# Fitting a nanobody to the helical face of a YozE SAM-like protein

A helical surface that mixes greasy and polar side chains poses two problems at once. A binder has to cover the hydrocarbon closely enough to displace water, yet leave every hydroxyl or charged group with a partner or a route to solvent. The target here, a YozE SAM-like domain-containing protein from Bacillaceae, presented such a surface, with leucine, valine and tyrosine lying among serine, lysine, arginine and glutamate.

Target sequence: MVTKNGSKLSKTYFKSYMQLVMSSREFSLDEARAYAFAEIFQNDETTNGPASFEQFELAYEEMVAEQDLSN

The binder was a nanobody of 124 residues, with three variable loops (CDR1, CDR2 and CDR3) carried on a framework.

Starting sequence: EVQLLESGGGEVQPGGSLRLSCAASGFLSSLDFLSWYRQAPGKQREWVSTIMKGGITIKAESVKGRFTISRDNAKNTLYLQMSSLRAEDTAVYYCATLRVREVGSYVYIEPGYWGQGTLVTVKP

This is the structural model for those sequences.
């Protein structure tokens, strides 16, 4: 759940969440994305508005690219 | 600089409840992540739950539905409400801060400060 009290739904916020999920739950990036989508968006891309979902997708795409560079 | 002091540990019967507190002596409200960890005898320290700035939480699967992390910014205190306690929950519980660092597009989560721990024992 994302608070509306001044919190911004930014790419960095979503990257932080997925990083935490991966390190803490020993999830792959794809598992972390699925977990984040369930917990933050309740499996509905409209839950926090389309701009938030766009930032979430950008966060995931960047993390995928970063994994490929690190092998 | 932040100092963290846990309290609220003790002995409890199986199925019981306990609330842990973590008093901070610093700028807790400015920190991005606040977490609880635990370490059972002979085991590695394991993550329990995290609360992010703005109130979003995440928790280990083993405690889902039983433990709730929260914070009170006015009291500068982090809480862990534990219920339906089991023998495998016996551990020293630590509160900790974590920081988010950005280097270019990369995001890292790094350790900050740790408390000294409070012991929770679930009786057989």
């Amino acid at each position: 759940m994302v608070t509306k009290n001044g919190s911004k739904l930014s790419k960095t916020y979503f990257k932080s969440y997925m990083q935490l999920v991966m390190s803490s739950r020993e999830f792959s990036l794809d598992e972390a994305r699925a977990y984040a989508f369930a917990e933050i968006f309740q499996n509905d891309e409209t839950t926090n508005g389309p701009a938030s979902f766009e930032q979430f997708e950008l966060a995931y795409e960047e993390m995928v690219a970063e994994q490929d560079l690190s092998n | 600089e932040v100092q963290l002091l846990e309290s609220g540990g003790g002995e409890v019967q199986p199925g019981g409840s306990l609330r842990l507190s973590c008093a901070a002596s610093g700028f807790l409200s400015s920190l991005d992540f606040l977490s609880w960890y635990r370490q059972a005898p002979g085991k590695q320290r394991e993550w329990v739950s995290t609360i992010m700035k703005g109130g979003i939480t995440i928790k280990a699967e083993s405690v889902k539905g039983r433990f709730t992390i929260s914070r009170d910014n006015a009291k500068n205190t982090l809480y862990l409400q534990m219920s339906s306690l089991r023998a495998e929950d016996t551990a020293v519980y630590y509160c900790a801060t974590l920081r988010v660092r950005e280097v270019g597009s990369y995001v890292y989560i790094e350790p900050g400060y740790w408390g000294q721990g409070t012991l929770v024992t679930v009786k057989p």

Residues are numbered sequentially along each chain, not by an antibody scheme. Nothing was measured at the bench; all structures and effects on binding were model predictions. Each mutant was made from, and compared with, the best design so far, called the baseline.

## 1. V100N and I109L

When V100N and I109L were introduced, the predicted verdict was impaired binding. In the binder's CDR3, Ile109 had rested against target Ser16, Gln19 and Leu20, while Val100 only grazed target Ser16. The mutant could not be placed reliably on the target, so its contacts were unknown. Either the polar amide or the shifted branch point could have been responsible, and neither change was kept.

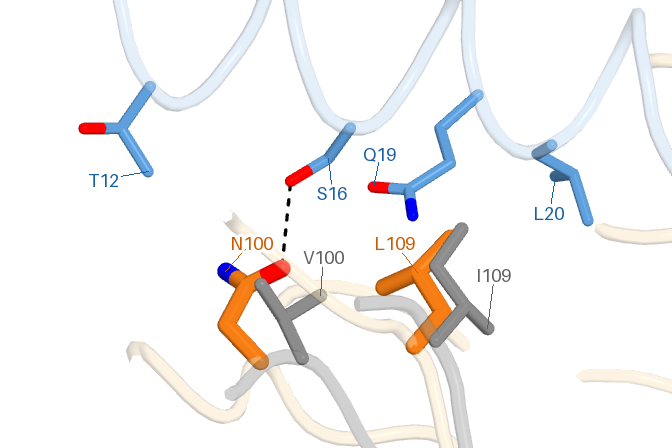
V100N and I109L near target Thr12, Ser16, Gln19 and Leu20, with old side chains gray, new ones orange and target residues blue. Each close-up shows one of several predicted models, with close polar atoms joined by dashes; a bond that most other predictions lack is treated as absent in the text.

## 2. I58L

Here is what I58L did to this binder: it left predicted affinity about the same. In CDR2, both isoleucine and leucine sat against target Tyr17, Leu20, Val21 and Tyr35. This hydrophobic patch apparently accepted the same volume of hydrocarbon with either branching pattern. The baseline retained Ile58.

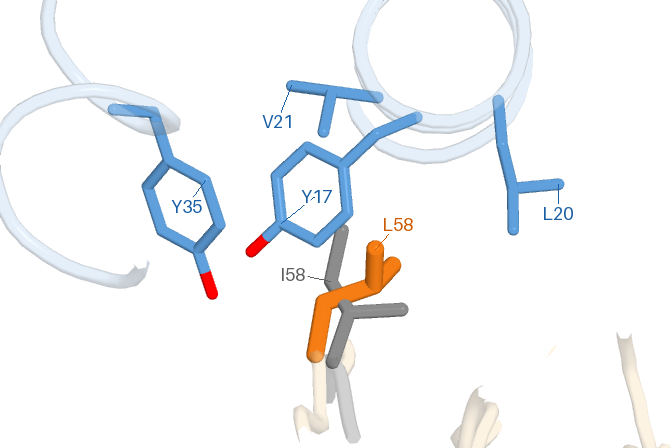
I58L among target Tyr17, Leu20, Val21 and Tyr35.

## 3. G54A

G54A made the nanobody bind no differently to speak of, according to the model. Binder Gly54, in CDR2, had brushed target Thr3, and alanine brushed target Ser7 instead. Such marginal contact probably gave the added methyl group little to bury, and glycine stayed.

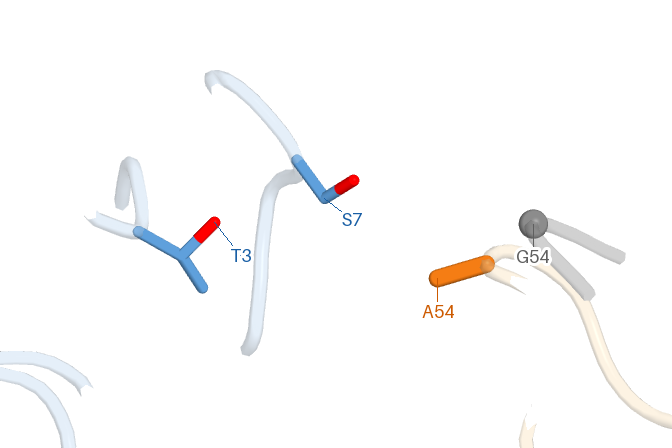
G54A with target Thr3 and Ser7.

## 4. G54T and K59R

Set against the baseline, the mutant with G54T and K59R was essentially indistinguishable in predicted binding. Binder Thr54 leaned on target Tyr13 and hydrogen-bonded to it. Binder Lys59 had made a backbone hydrogen bond to target Arg25, whereas Arg59 bonded to target Tyr35. The changes may each have been neutral or may have offset one another. Neither was carried forward.

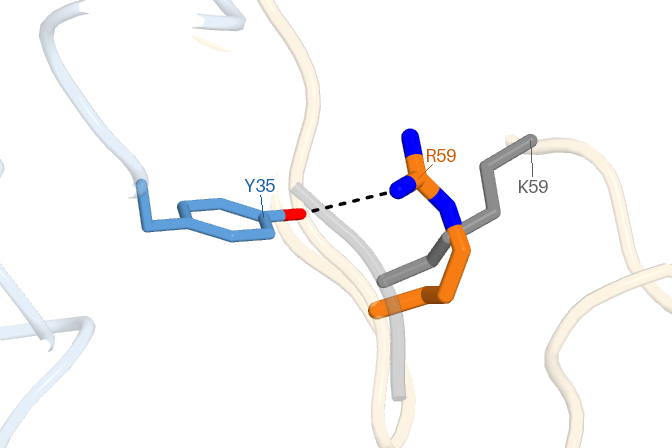
K59R beside target Tyr35.

## 5. I56F

Against the target, I56F made for a better binder in the model. Binder Ile56, in CDR2, had touched target Val2, Tyr13 and Tyr17. Phenylalanine kept both tyrosines and exchanged Val2 for target Leu9 and Ile40. The broad aromatic ring plausibly covered more of this nonpolar surface than isoleucine could. Phe56 entered the baseline.

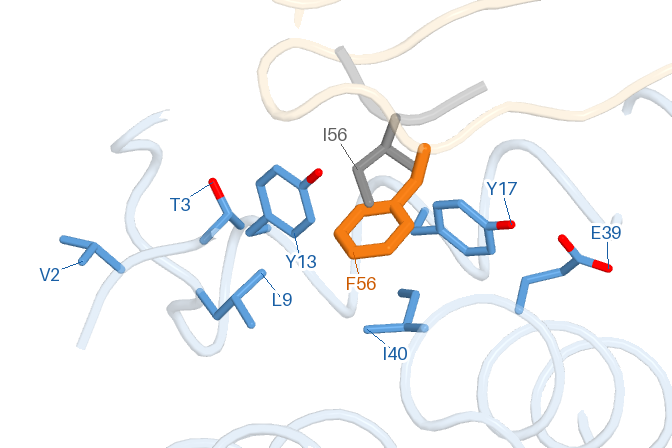
I56F with target residues including Val2, Leu9, Tyr13, Tyr17 and Ile40.

## 6. F33S

The takeaway for F33S was that predicted binding deteriorated sharply. Binder Phe33, in CDR1, had lain against target Ser16 and Leu20. The serine mutant gave no trustworthy arrangement of the complex, but a small polar side chain would be expected to cover a leucine poorly. The change was dropped.

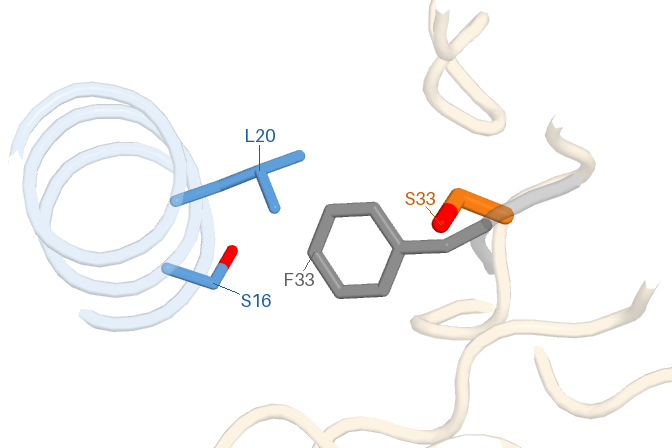
F33S beside target Ser16 and Leu20.

## 7. F33L

When F33L was introduced, the predicted verdict was improved binding. Binder Leu33 kept the contact that phenylalanine had made with target Leu20 and gave up the one with target Ser16. A smaller side chain that was still hydrophobic may have fitted more comfortably, although the contacts alone did not explain the gain. Leu33 joined Phe56 in the baseline.

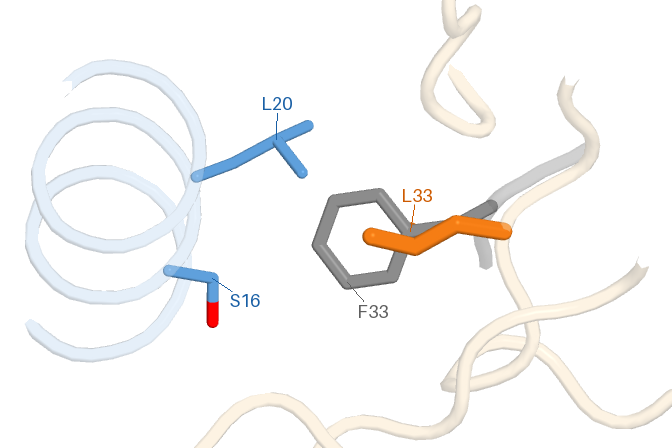
F33L beside target Ser16 and Leu20.

## 8. L98Q and S105T

Here is what L98Q and S105T did together: they kept predicted affinity roughly unchanged. In CDR3, binder position 98 only skimmed target Leu20 as either residue. Binder Thr105 preserved serine's backbone hydrogen bond to target Lys15 and its hydrogen bond to target Glu66, and also touched target Glu62.

Elsewhere, binder Met52 gained contact with target Ser16 and Leu20, and binder Phe56 regained target Leu9, a contact that came and went between models. Binder Gly54 lost a backbone hydrogen bond to target Asn5. These shifts brought no net benefit, so the baseline stood.

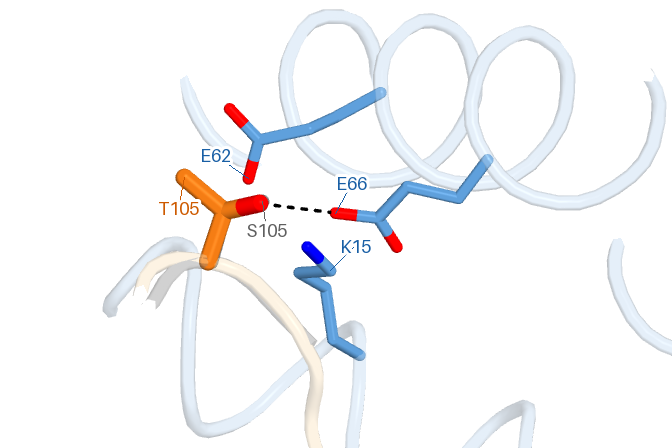
S105T with target Lys15, Glu62 and Glu66.

## 9. S105T

On its own, S105T left the nanobody binding much as before in the model. Threonine again kept the bonds to target Lys15 and Glu66 and reached target Glu62, while binder Gly54 again lost its bond to target Asn5. Either hydroxyl-bearing residue seemed to serve, and comparison with the previous mutant suggested that L98Q had mattered little. Ser105 remained.

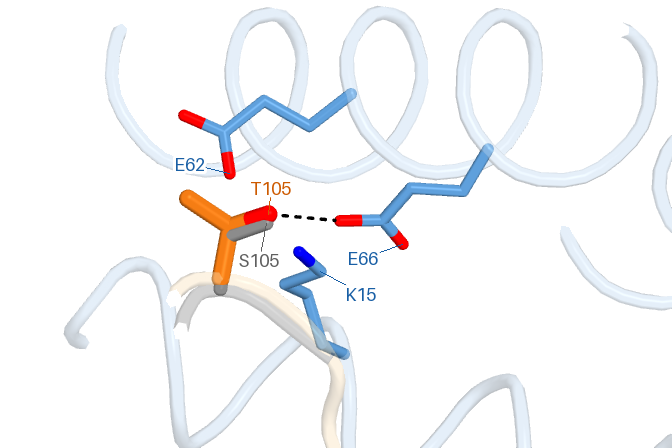
S105T as a single change, with target Lys15, Glu62 and Glu66.

## 10. K53W and I58M

Set against the baseline, the mutant with K53W and I58M was superior in predicted binding. Binder Trp53 kept lysine's backbone hydrogen bond to target Tyr13 and added packing against that residue. Binder Met58 met the same target residues as isoleucine had: Tyr17, Leu20, Val21 and Tyr35. Binder Phe56 also picked up target Leu9, while binder Gly54 lost its bond to target Asn5.

An indole can cover a tyrosine well, and flexible methionine can mould itself to an uneven patch, but neither change was tried alone, so the credit could not be divided. Both were carried forward.

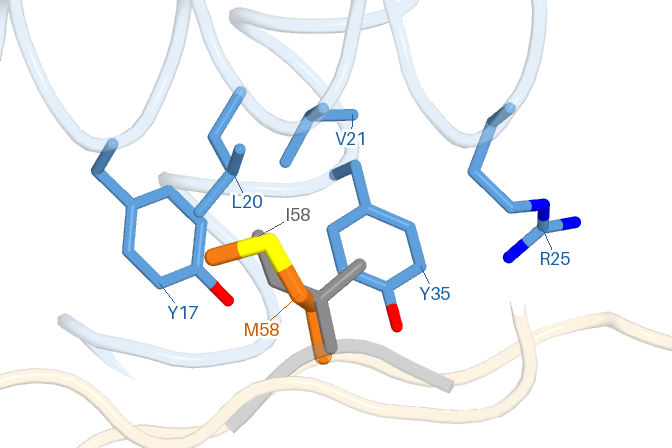
I58M among target Tyr17, Leu20, Val21, Arg25 and Tyr35.

## 11. L33W

Against the target, L33W was predicted to make a far worse binder. In this baseline, binder Leu33 only lightly touched target Leu20, and tryptophan lay against target Ser16 instead. Taken with serine, phenylalanine and leucine, this suggested a limited space that suited a medium-sized hydrophobic residue and could not comfortably hold an indole. Leu33 stayed.

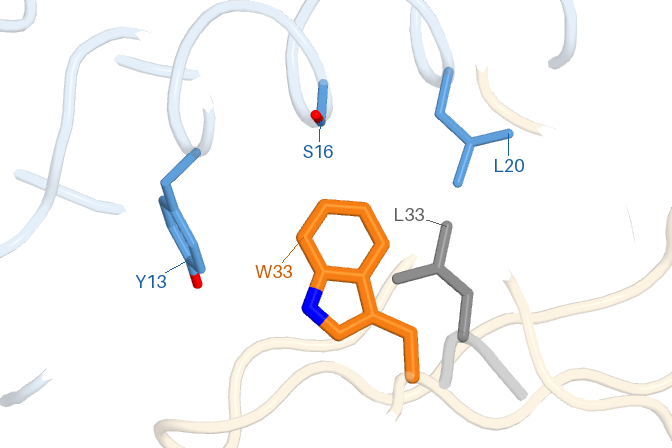
L33W with target Tyr13, Ser16 and Leu20.

## 12. F56M

The takeaway for F56M was that computed binding deteriorated. Binder Phe56 had contacted target Leu9, Tyr13 and Ile40; methionine lost Leu9 and added target Tyr17 and Glu39. Binder Trp53 also gained target Ser16, and binder Ile109 gained target Gln19. Touching more residues evidently did not compensate, perhaps because a flexible chain filled this site less well than a rigid ring. The change was discarded.

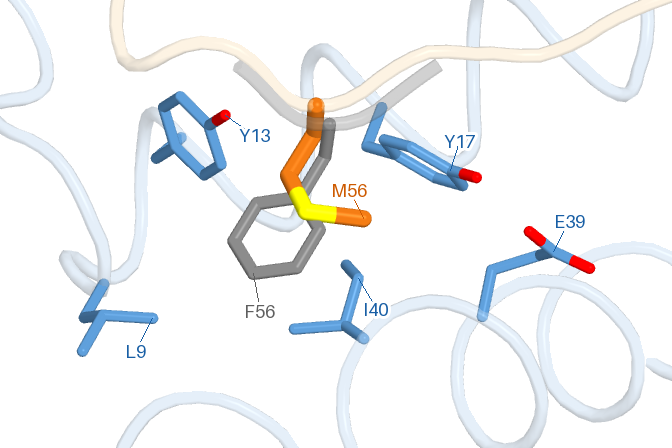
F56M with target Leu9, Tyr13, Tyr17, Glu39 and Ile40.

## 13. Y106H

When Y106H was introduced, the predicted verdict was no appreciable change in binding. Binder Tyr106, in CDR3, had rested on target Glu66, and histidine did likewise. That contact did not appear to depend on which ring supplied it. Tyr106 was retained.

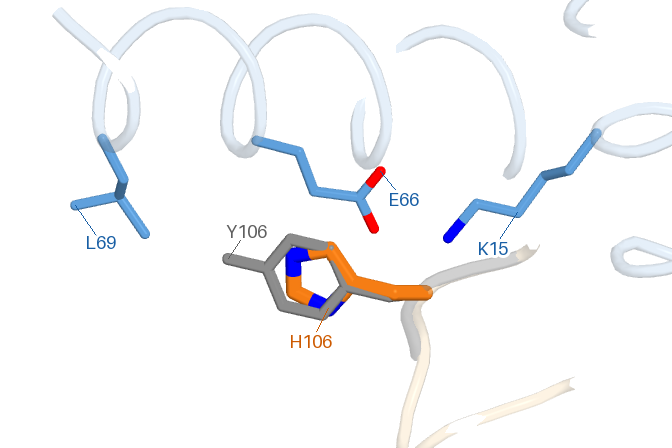
Y106H near target Lys15, Glu66 and Leu69.

## 14. F56T and I109V

Here is what F56T and I109V did to this binder: they lowered its predicted affinity. Binder Thr56 still touched target Tyr13 and Ile40 and gained a hydrogen bond to that tyrosine, but no longer reached target Leu9. Binder Ile109 had sat against target Ser16, whereas valine only grazed target Ser16, Gln19 and Leu20. Both changes removed hydrophobic bulk, and either could have caused the loss. The baseline was kept.

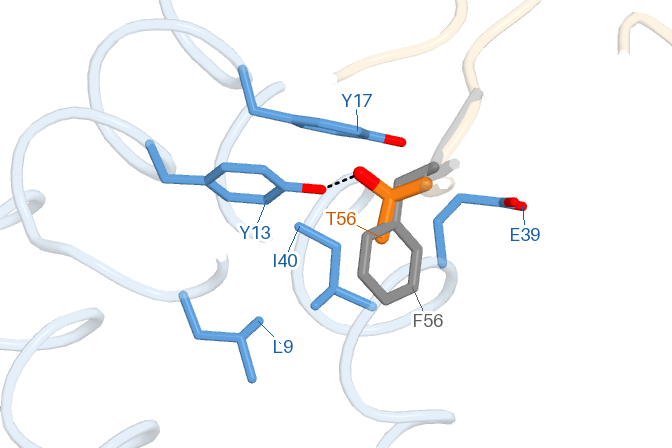
F56T with target Leu9, Tyr13, Tyr17, Glu39 and Ile40.

## 15. V107S

V107S made the nanobody bind far worse, according to the model. Binder Val107, in CDR3, had nestled against target Lys15 and Ser16 and made a backbone hydrogen bond to target Gln19. Serine kept that bond and added one to Ser16, but lost the packing.

Binder Ser105 also lost its bond to target Glu66, and binder Ile109 its contact with target Ser16. Valine therefore seemed to seat this whole stretch of the loop, a job the new hydrogen bond could not take over. Val107 stayed.

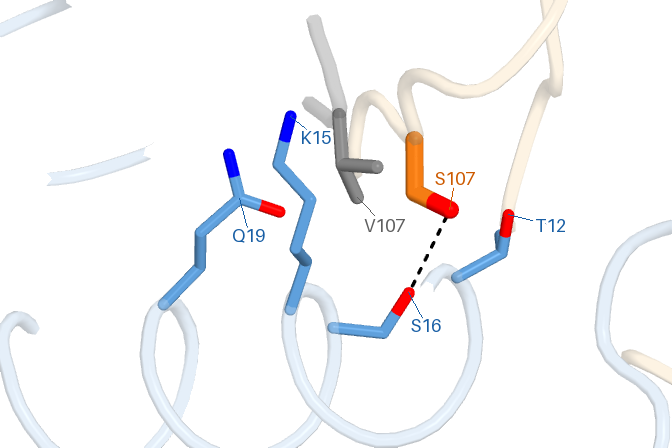
V107S with target Thr12, Lys15, Ser16 and Gln19.

## 16. F56V

Set against the baseline, the F56V mutant was inferior in predicted binding. Binder Val56 touched target Tyr13, Tyr17 and Ile40 but missed target Leu9, as isoleucine, methionine and threonine had. Hydrophobic character alone appeared insufficient here, and the reach or flat face of the ring probably mattered. Phe56 remained.

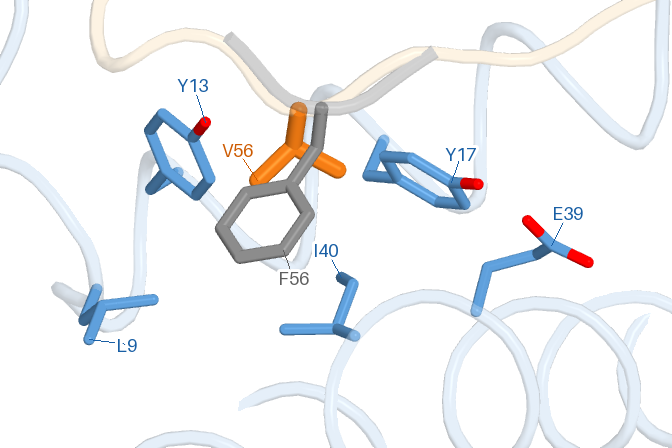
F56V with target Leu9, Tyr13, Tyr17, Glu39 and Ile40.

## 17. K59Y

Against the target, K59Y made for a much worse binder in the model. Binder position 59 kept its backbone hydrogen bonds to target Arg25 and Tyr35, and binder Lys64 even gained a salt bridge with target Glu39. The contacts did not account for this large loss. Lys59 was kept.

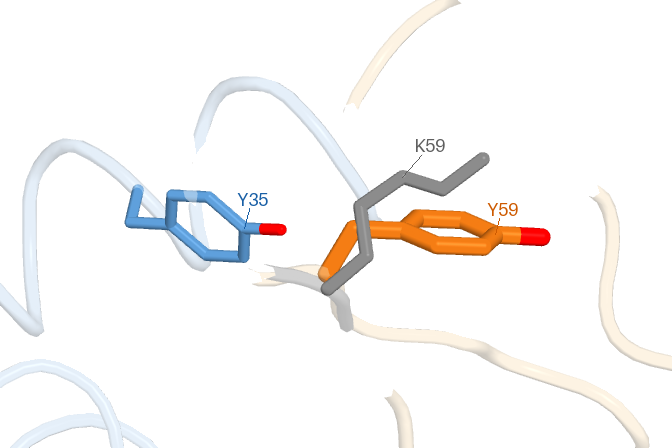
K59Y beside target Tyr35.

## 18. Y106A

The takeaway for Y106A was that predicted binding held about steady. Binder Ala106 made only glancing contact with target Lys15 and Glu66, where tyrosine had lain against the glutamate. Together with the histidine mutant, this implied that the ring contributed little despite sitting at the interface. The change was not adopted.

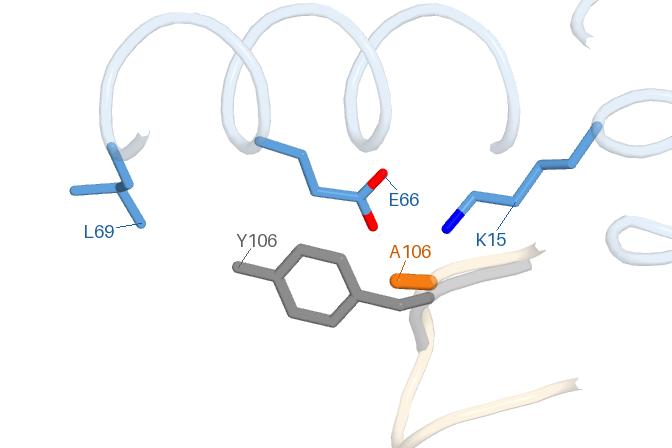
Y106A near target Lys15, Glu66 and Leu69.

## The resulting design

The best design overall was mutant 10, which carried F33L, K53W, I56F and I58M. It was predicted to bind far better than the starting design, and its interface was modelled with moderate confidence.

Final sequence: EVQLLESGGGEVQPGGSLRLSCAASGFLSSLDLLSWYRQAPGKQREWVSTIMWGGFTMKAESVKGRFTISRDNAKNTLYLQMSSLRAEDTAVYYCATLRVREVGSYVYIEPGYWGQGTLVTVKP

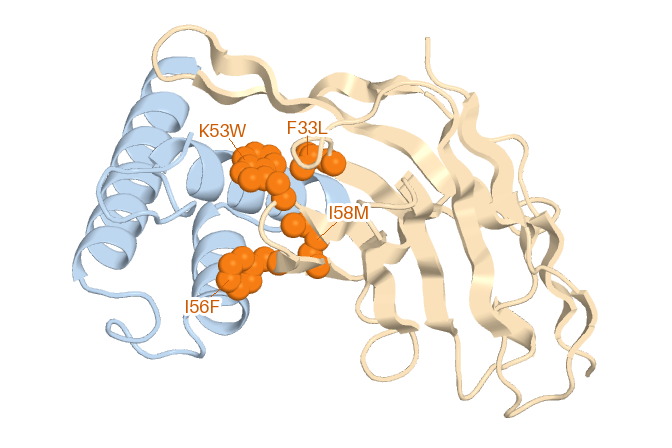
The whole final complex, with the target pale blue, the binder pale orange and the side chains changed by F33L, K53W, I56F and I58M as orange spheres.

## What this target wants from a binder

The predictions favored broad hydrophobic cover from CDR2 over the target's Tyr13, Tyr17, Leu20 and their neighbours. At binder position 56, phenylalanine outranked isoleucine, methionine and valine. Binder position 58 accepted several nonpolar chains, and Trp53 with Met58 was favored as a pair. In CDR1, position 33 did best with medium-sized leucine near target Leu20, while small polar serine and bulky tryptophan were strongly disfavored.

In CDR3, the predictions favored keeping nonpolar Val107 against target Lys15 and Ser16. Serine or threonine at binder position 105 supplied the hydrogen bond to target Glu66, and binder position 106 tolerated even alanine. Binder Val100 and Ile109 were changed only in losing pairs, so keeping them was the cautious reading. The framework contacts with target Arg25, packing from binder Trp47 and a salt bridge from binder Glu61, went untested.

The models also argued against tyrosine in place of binder Lys59, and against trading close nonpolar contact for an extra hydrogen bond. Overall, they favored hydrophobic side chains sized to each patch of the target's helical face.